The target is holo-[acyl-carrier-protein] synthase from an unclassified Candidatus Omnitrophota bacterium.

Target sequence (possibly one domain of the protein): MIIGTGIDIIEVSRVKKALDIWGDKFLNRVFTKRELSYANKKKFPHENLAARFACKEAVLKAFGDTRVGVNLKNIEVLNDSKGKPEVILHEEARRFANKNKLNKIIVSMSHTNNYAVSNAILWRNEY

Starting nanobody, numbered sequentially along the chain: DVQLQASGGGSVQAGGSLRLSCVASQNVESFLEVGWYRQVPGSQRERVALIYFFRPSYAGSVEGRFTISRDNAKNSIYLQMNNLKPEDSAVYYCRAEDDDVYWGQGTQVTVSS

Computed backbone of the complex, before any changes:
């Protein structure tokens, strides 16, 4: 059954502004090395980073427990071999998922030059 | 060296409002994370509200009642606390983080029934 849903939209310019103000501190605080490596290979790295930021935010909103959401690196957005986005939870986010018997997180991301949007669906098997 | 000066605590009856202020010795936008924690005697400090870059985040017990904000021109972080309850009574601390963590001095909030 669905136990949570979240959606987030972000202006790409906010990611650019965060880079202007905080530089690597922003990148290393929000994204894992694997996420940065993937985004830096893209033609539009800011749009890619914005989509991943929105994805992390969407997952946090779907959790509903803001204590879990203070460290965005704990919600790692990677791509599988087919290029589909996949969420890996770490630390507090993983512990929250285990407590709630979360089986699956399904995410989707899209962006334009100006906006990125992501959604998340949390799913638990009925027992 | 970063200094945070918290103020605005006091005594109020249940249902009332208070606004906490925290003034930083440097540009508050330079921090990756700013926010408010609270502590009752005998317990650990607990998160109340944070701004992580431009995103506010709240503890479930205060969501809908408290609003965190930042005024970059005044180097200040605010916590507007509405519909206060006796369980909100605590010493409130502002916190800022870049590579290091900085804490302000506590300000007492007391809510009587």
């Amino acid at each position: 059954m669905i136990i949570g849903t979240g959606i987030d939209i972000i202006e790409v310019s906010r990611v650019k502004k965060a880079l202007d103000i905080w530089g690597d501190k922003f990148l290393n605080r929000v994204f894992t090395k694997r996420e940065l490596s993937y985004a830096n290979k893209k033609k539009f790295p800011h749009e890619n980073l914005a989509a991943r930021f929105a994805c992390k935010e969407a997952v946090l909103k779907a959790f509903g427990d803001t204590r879990v959401g203070v460290n965005l690196k704990n919600i790692e957005v990677l791509n599988d071999s087919k290029g589909k986005p996949e969420v890996i939870l770490h630390e507090e986010a993983r512990r929250f998922a285990n407590k709630n018997k979360l089986n699956k997180i399904i995410v989707s991301m899209s962006h334009t030059n100006n906006y990125a949007v992501s959604n998340a669906i949390l799913w638990r098997n009925e027992y | 060296d970063v200094q945070l000066q918290a103020s605005g605590g006091g005594s109020v009856q249940a249902g009332g409002s208070l606004r906490l202020s925290c003034v930083a010795s440097q540009n508050v936008e330079s921090f990756l994370e700013v926010g408010w924690y609270r502590q009752v005697p005998g317990s650990q400090r607990e998160r109340v509200a944070l701004i992580y870059f431009f995103r506010p985040s709240y503890a479930g017990s205060v969501e809908g009642r408290f609003t965190i904000s930042r005024d970059n021109a005044k180097n200040s972080i605010y916590l507007q606390m509405n519909n206060l309850k006796p369980e909100d009574s605590a010493v409130y601390y502002c916190r800022a983080e870049d590579d290091d963590v900085y804490w302000g001095q506590g300000t007492q909030v007391t809510v009587s029934s």

All structures and changes in binding below came from prediction, and none was measured.

In the first variant, S57R raised predicted binding. The binder's Ser57, in CDR2, had only grazed the target's Thr66, whereas arginine reached the target's Glu57 and formed a salt bridge. The binder's Arg55 gave up its own contact with that glutamate, and its Phe54 picked up the target's Phe26. A long, positive side chain apparently suited this acidic spot, and the variant became the incumbent.

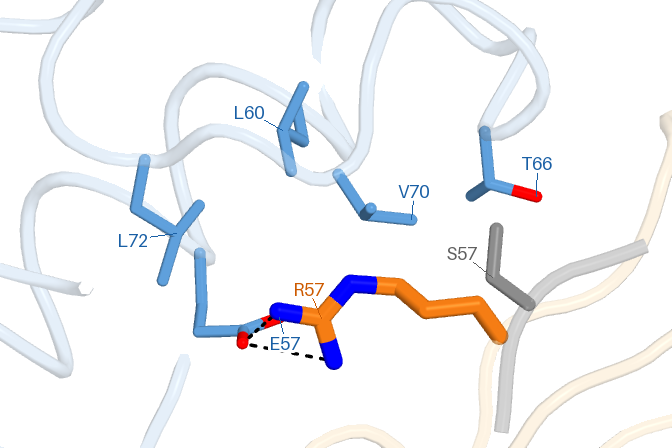
S57R near the target's Glu57, Leu60 and Thr66, with the old side chain gray, the new one orange and target residues blue. The close-ups each come from a single predicted structure, whose polar contacts are dashed; only those that persist from model to model count as bonds in the text.

For the R55N variant, also in CDR2, the computed verdict was an impaired binder. In the incumbent, Arg55 formed a salt bridge with the target's Asp8, hydrogen-bonded to the backbone of Ile9 and lay against the target's Phe53. Asparagine traded all this for a hydrogen bond to the target's Glu57. Arginine's reach and charge were probably worth more than the cost of sitting near the target's Lys61, so it stayed.

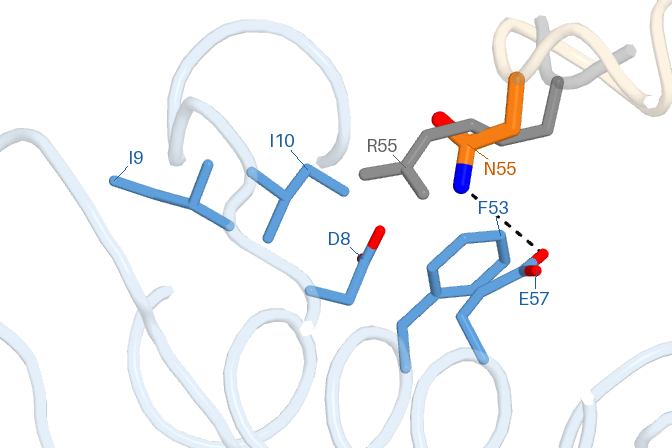
R55N with the target's Asp8, Ile9, Phe53 and Glu57.

After Y58F, the binder showed about the same predicted affinity as the incumbent. Tyr58 in CDR2 had made a backbone hydrogen bond to Thr66, in a target loop, and phenylalanine just brushed that residue. Neither the bond nor the tyrosine hydroxyl seemed to matter much. With nothing gained, tyrosine was retained.

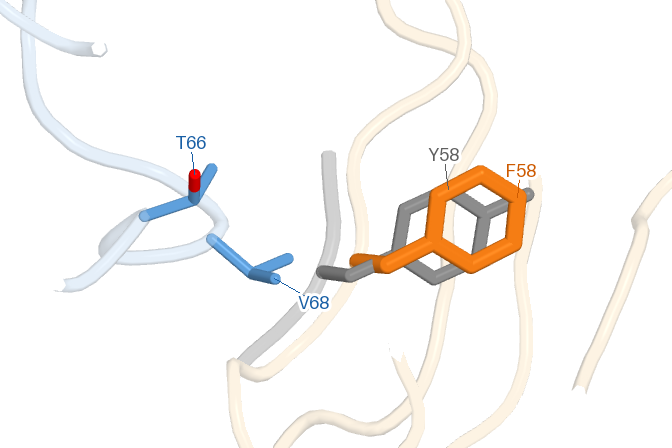
Y58F beside the target's Thr66 and Val68.

For modelled binding to the target, R57K was inconsequential. Lysine made the same salt bridge to the target's Glu57 that arginine had, suggesting that a positive charge on a long side chain was what counted. The binder's framework residue Arg47 gained contact with the target's Gly69, and Tyr58 lost its bond to Thr66. The incumbent kept its arginine.

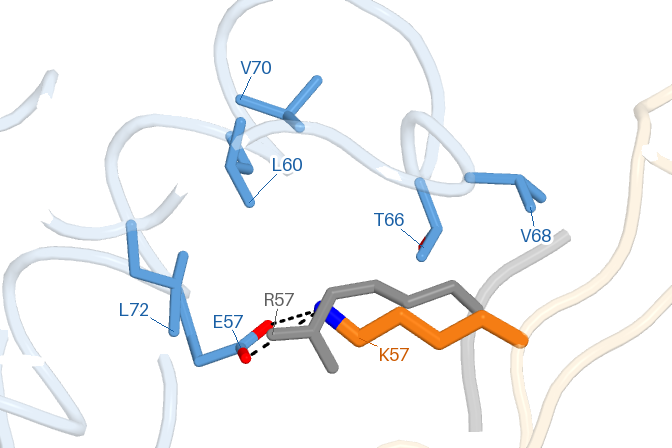
R57K with the target's Glu57, Leu60 and Thr66.

As a result of F53Q, predicted affinity fell sharply. The binder's Phe53, in CDR2, had nestled among the target's helical residues Trp22, Phe26, Arg29 and Val30. With glutamine there, the complex could not be modelled with confidence. A polar amide was presumably a poor substitute for an aromatic ring in such greasy surroundings, and the variant was dropped.

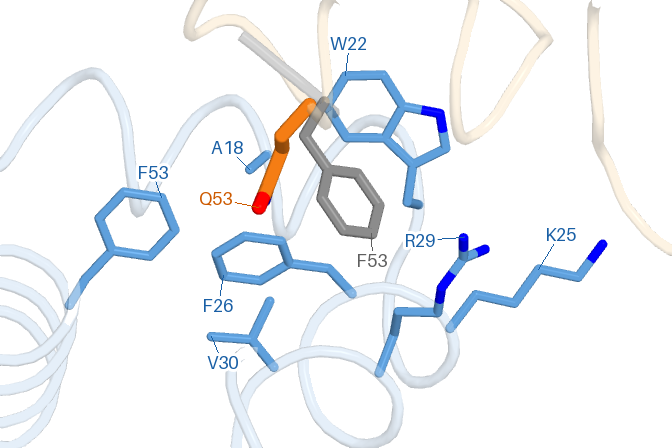
F53Q laid onto the earlier design's pose, among the target's Trp22, Phe26, Arg29 and Val30.

Here Y52R lowered predicted binding. The CDR2 tyrosine had rested against the target's Arg29, Val30 and Leu72, while arginine formed a salt bridge with the target's Glu57 instead. The binder's Phe54 also shifted, leaving Ile10, Arg14 and Phe26 on the target for Lys17 and Ile21. Another charge pair with that glutamate apparently could not repay the disturbed packing, so Tyr52 remained.

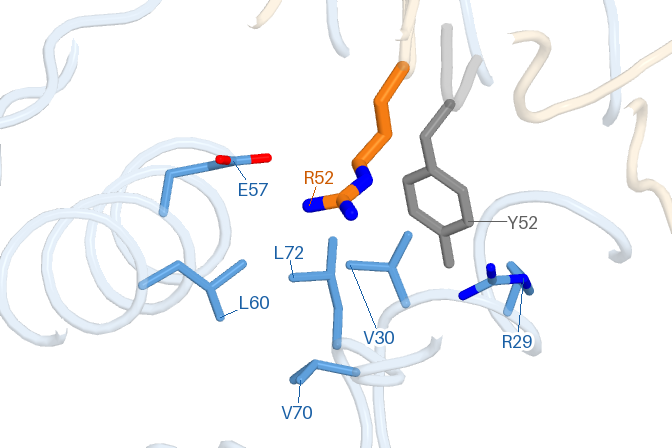
Y52R with the target's Arg29, Val30, Glu57 and Leu72.

The verdict on the E97W variant was a weaker predicted binder. Glu97, in CDR3, had formed a salt bridge with the target's Arg29. Tryptophan still lay against that arginine but could not balance its charge, which likely explained the loss. The incumbent was unchanged.

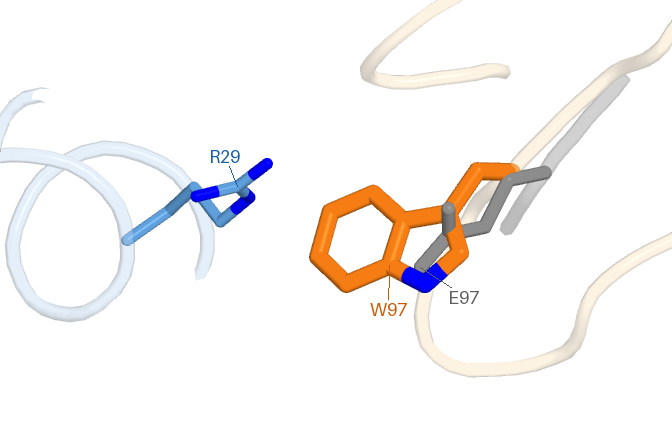
E97W next to the target's Arg29.

After Y52G, the binder lost predicted affinity relative to the incumbent. Glycine made no lasting contact where tyrosine had covered the target's Arg29, Val30 and Leu72, and the binder's Arg55 came away from the target's Phe53. New contacts with the target's Gly69 and Val15 did not appear to compensate for the missing ring. The replacement was discarded.

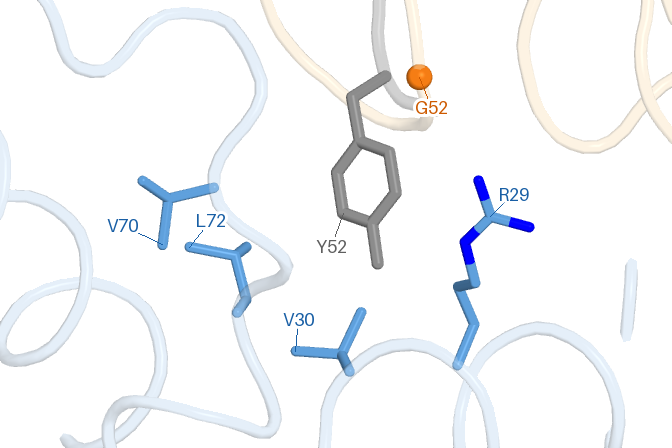
Y52G with the target's Arg29, Val30 and Leu72.

For predicted binding, F53G together with R57N was harmful. Glycine left the binder's position 53 with only a glancing touch on the target's Trp22, and asparagine skimmed the target's Glu57, Leu60 and Thr66 without a salt bridge. The binder's Leu32, in CDR1, picked up Phe26 and Arg29 from the vacated patch. Either replacement could have done the damage, and neither was kept.

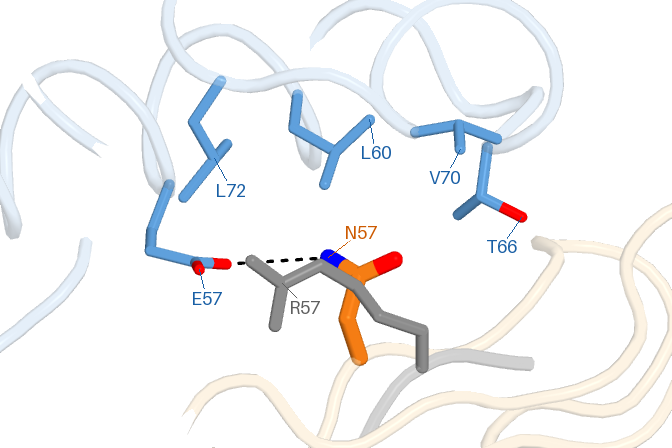
R57N with the target's Glu57, Leu60 and Thr66.

As a result of E33V and F53W, computed affinity decreased. Valine removed the salt bridge between Glu33 in CDR1 and the target's Arg29. Tryptophan kept the phenylalanine's contacts and added the target's Phe53, but the binder's Tyr52 lost hold of Arg29 and Leu72. The missing charge, crowding by the larger ring, or both may have been responsible. The incumbent stood.

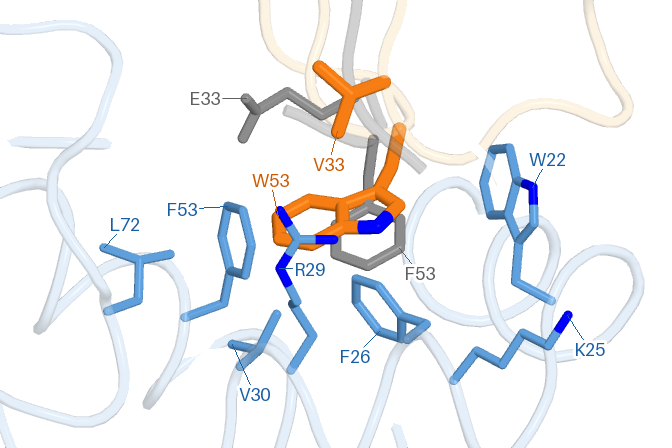
F53W and E33V with the target's Trp22, Phe26, Arg29, Val30 and Phe53.

Here P56T raised predicted binding. Neither proline nor threonine touched the target consistently at this CDR2 position, so direct contacts did not explain the gain. The binder's Tyr52 acquired a hydrogen bond to the target's Glu57 and left Arg29, while Tyr58 lost its bond to Thr66. Removing proline's backbone constraint may have let the loop settle differently. This variant became the incumbent, carrying S57R and P56T.

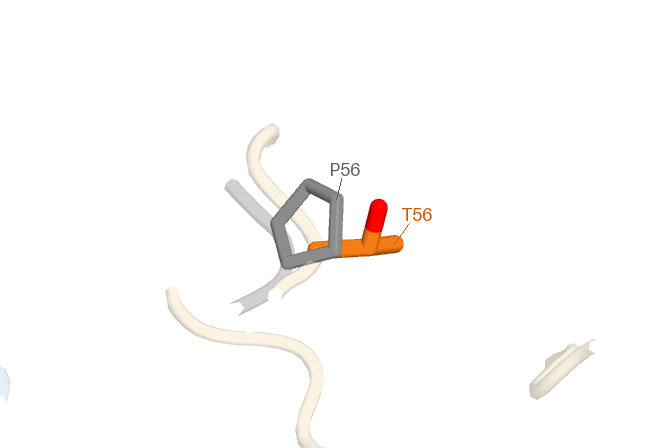
P56T, with no target residue close enough to be drawn.

For the variant combining E33S and E97T, the predicted verdict was a badly impaired binder. Both glutamates had formed salt bridges with the target's Arg29, and with small neutral side chains in their places no reliable binding mode emerged. Their separate shares could not be told apart, but Arg29 seemed to need acidic partners. Both replacements were rejected.

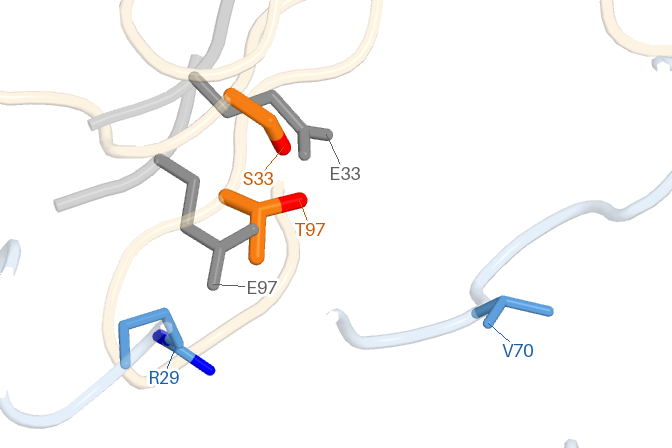
E33S and E97T near the target's Arg29 and Val70.

After Y52G, now made on the Thr56 incumbent, the binder showed a large loss in predicted affinity. In this background Tyr52 had hydrogen-bonded to the target's Glu57 and pressed against both it and Leu72. The glycine variant could not be placed confidently on the target. The penalty was steeper than before, perhaps because the loop now relied more on the tyrosine, which was kept.

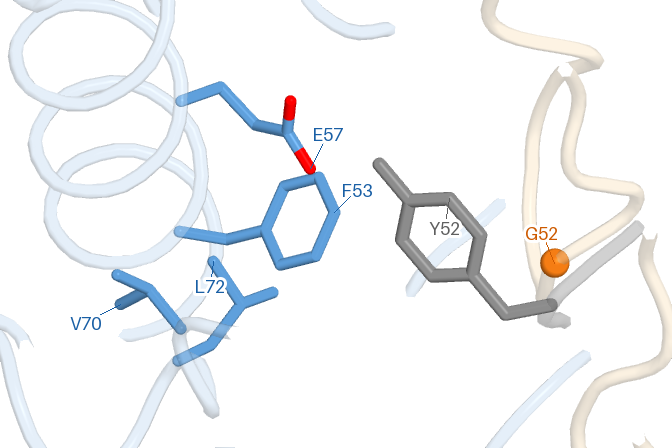
Y52G with the target's Phe53, Glu57, Val70 and Leu72.

For expected binding, F53L was harmful. Leucine touched the target's Phe26 and Phe53 but missed Trp22, Arg29 and Val30, which the ring had reached. Despite some new contacts nearby, the binder's Tyr52 lost its hydrogen bond and Phe54 slipped off the target's Ile10. Hydrophobicity alone seemed insufficient without a broad, flat ring, so phenylalanine stayed.

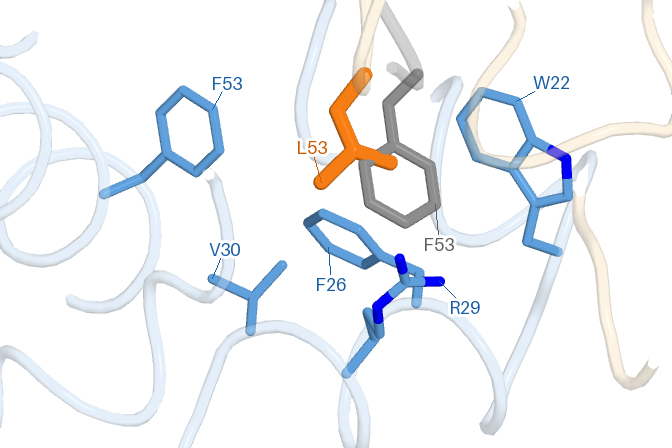
F53L among the target's Trp22, Phe26, Arg29, Val30 and Phe53.

As a result of F53K, predicted affinity dropped steeply, and no trustworthy model of the complex remained. Lysine would have brought a positive charge into the patch formed by the target's Trp22, Phe26 and Val30, right beside the positive Arg29. That mismatch, on top of the lost ring, was the likely cause. The incumbent was retained.

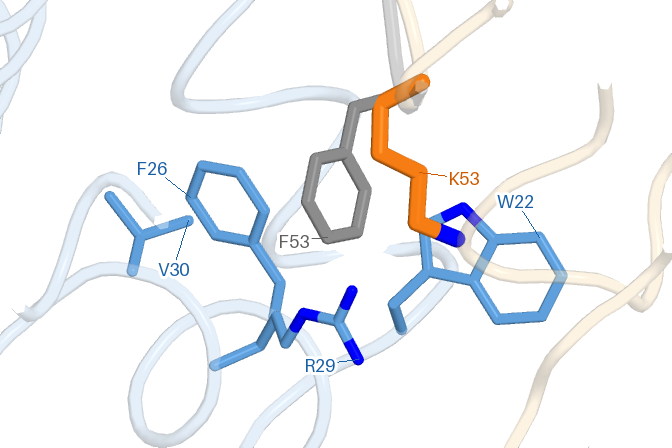
F53K with the target's Trp22, Phe26, Arg29 and Val30.

Here F54W and E97D together raised predicted binding. In CDR2, tryptophan met the same target residues as phenylalanine had (Ile10, Arg14, Val15, Ala18, Phe26 and Phe53), possibly filling that largely hydrophobic site more completely. The shorter Asp97 preserved the salt bridge to the target's Arg29. Meanwhile the binder's Asp99 switched from Lys25 to Arg29, and Glu33 lost its bridge. Neither replacement was tried alone, so the credit belonged to the pair, and both entered the new incumbent.

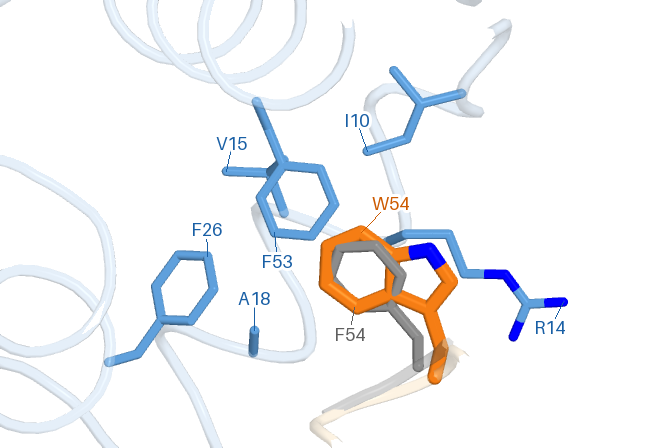
F54W with the target's Ile10, Arg14, Val15, Ala18, Phe26 and Phe53.

The computed verdict on the F53S variant was a far weaker binder. Serine kept contact with the target's Trp22 but lost Phe26, Arg29 and Val30. The binder's Leu32 picked up Phe26, but Tyr52 stopped packing against the target's Glu57 and Asp99 lost its salt bridge. A small polar side chain probably left the patch underfilled and unsettled the surrounding contacts. It was not adopted.

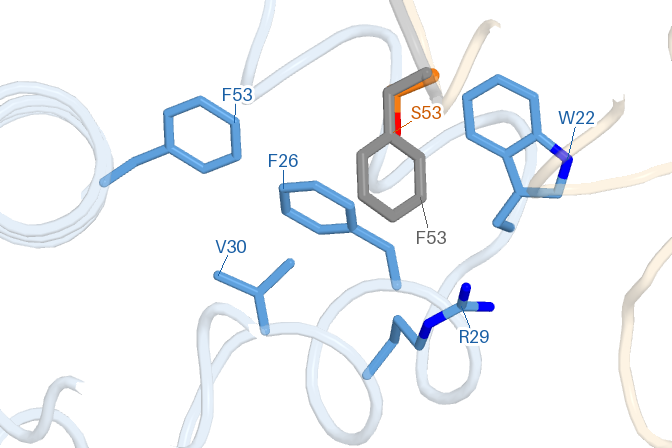
F53S among the target's Trp22, Phe26, Arg29 and Val30.

After D99Q, the binder was roughly level with the incumbent in predicted affinity. Asp99 in CDR3 had formed a salt bridge with the target's Arg29, whereas glutamine rested against Lys25. That bridge seemed dispensable, perhaps because the binder's Asp97 still paired with the arginine. The incumbent kept its aspartate.

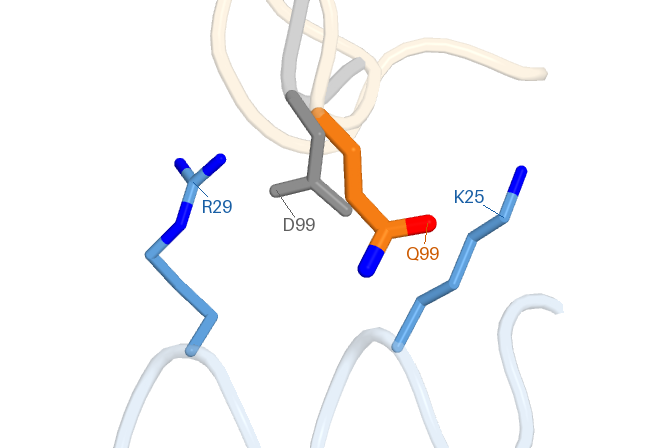
D99Q with the target's Lys25 and Arg29.

The best design overall carried F54W, P56T, S57R and E97D. It had a confidently modelled interface and was predicted to bind far better than the starting nanobody.

Final sequence: DVQLQASGGGSVQAGGSLRLSCVASQNVESFLEVGWYRQVPGSQRERVALIYFWRTRYAGSVEGRFTISRDNAKNSIYLQMNNLKPEDSAVYYCRADDDDVYWGQGTQVTVSS

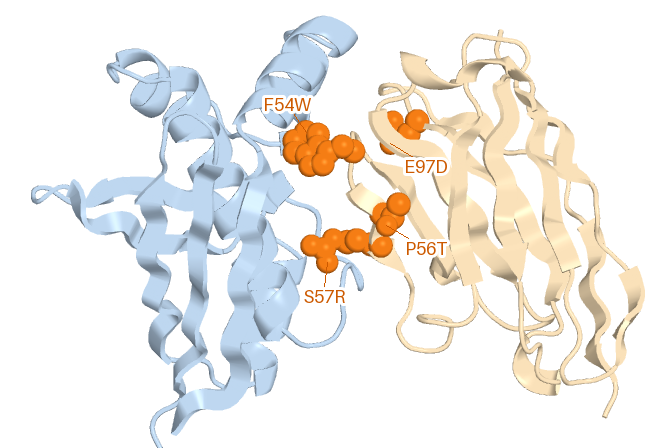
The whole final complex, with the target pale blue, the binder pale orange and the side chains that differ from the start as orange spheres.

Overall, the predictions favored an interface carried by aromatic side chains in CDR2. The binder's position 53 wanted phenylalanine against the target's Trp22, Phe26, Arg29 and Val30. Position 52 did best with tyrosine, which ended up hydrogen-bonded to the target's Glu57. Position 54 suited a large ring against the target's Ile10, Val15, Ala18 and Phe26, with tryptophan favored in combination with Asp97. Threonine was preferred to proline at 56, probably through loop shape.

Around that core, the predictions favored complementary charges: arginine at binder position 55 for the target's Asp8, arginine or lysine at 57 for the target's Glu57, and an acid at 97 for the target's Arg29. Positions 58 and 99 tolerated the mild replacements tried. The things to avoid were small, polar, charged or aliphatic side chains at 53, glycine or arginine at 52, a short neutral residue at 55, and stripping the target's Arg29 of its acidic partners.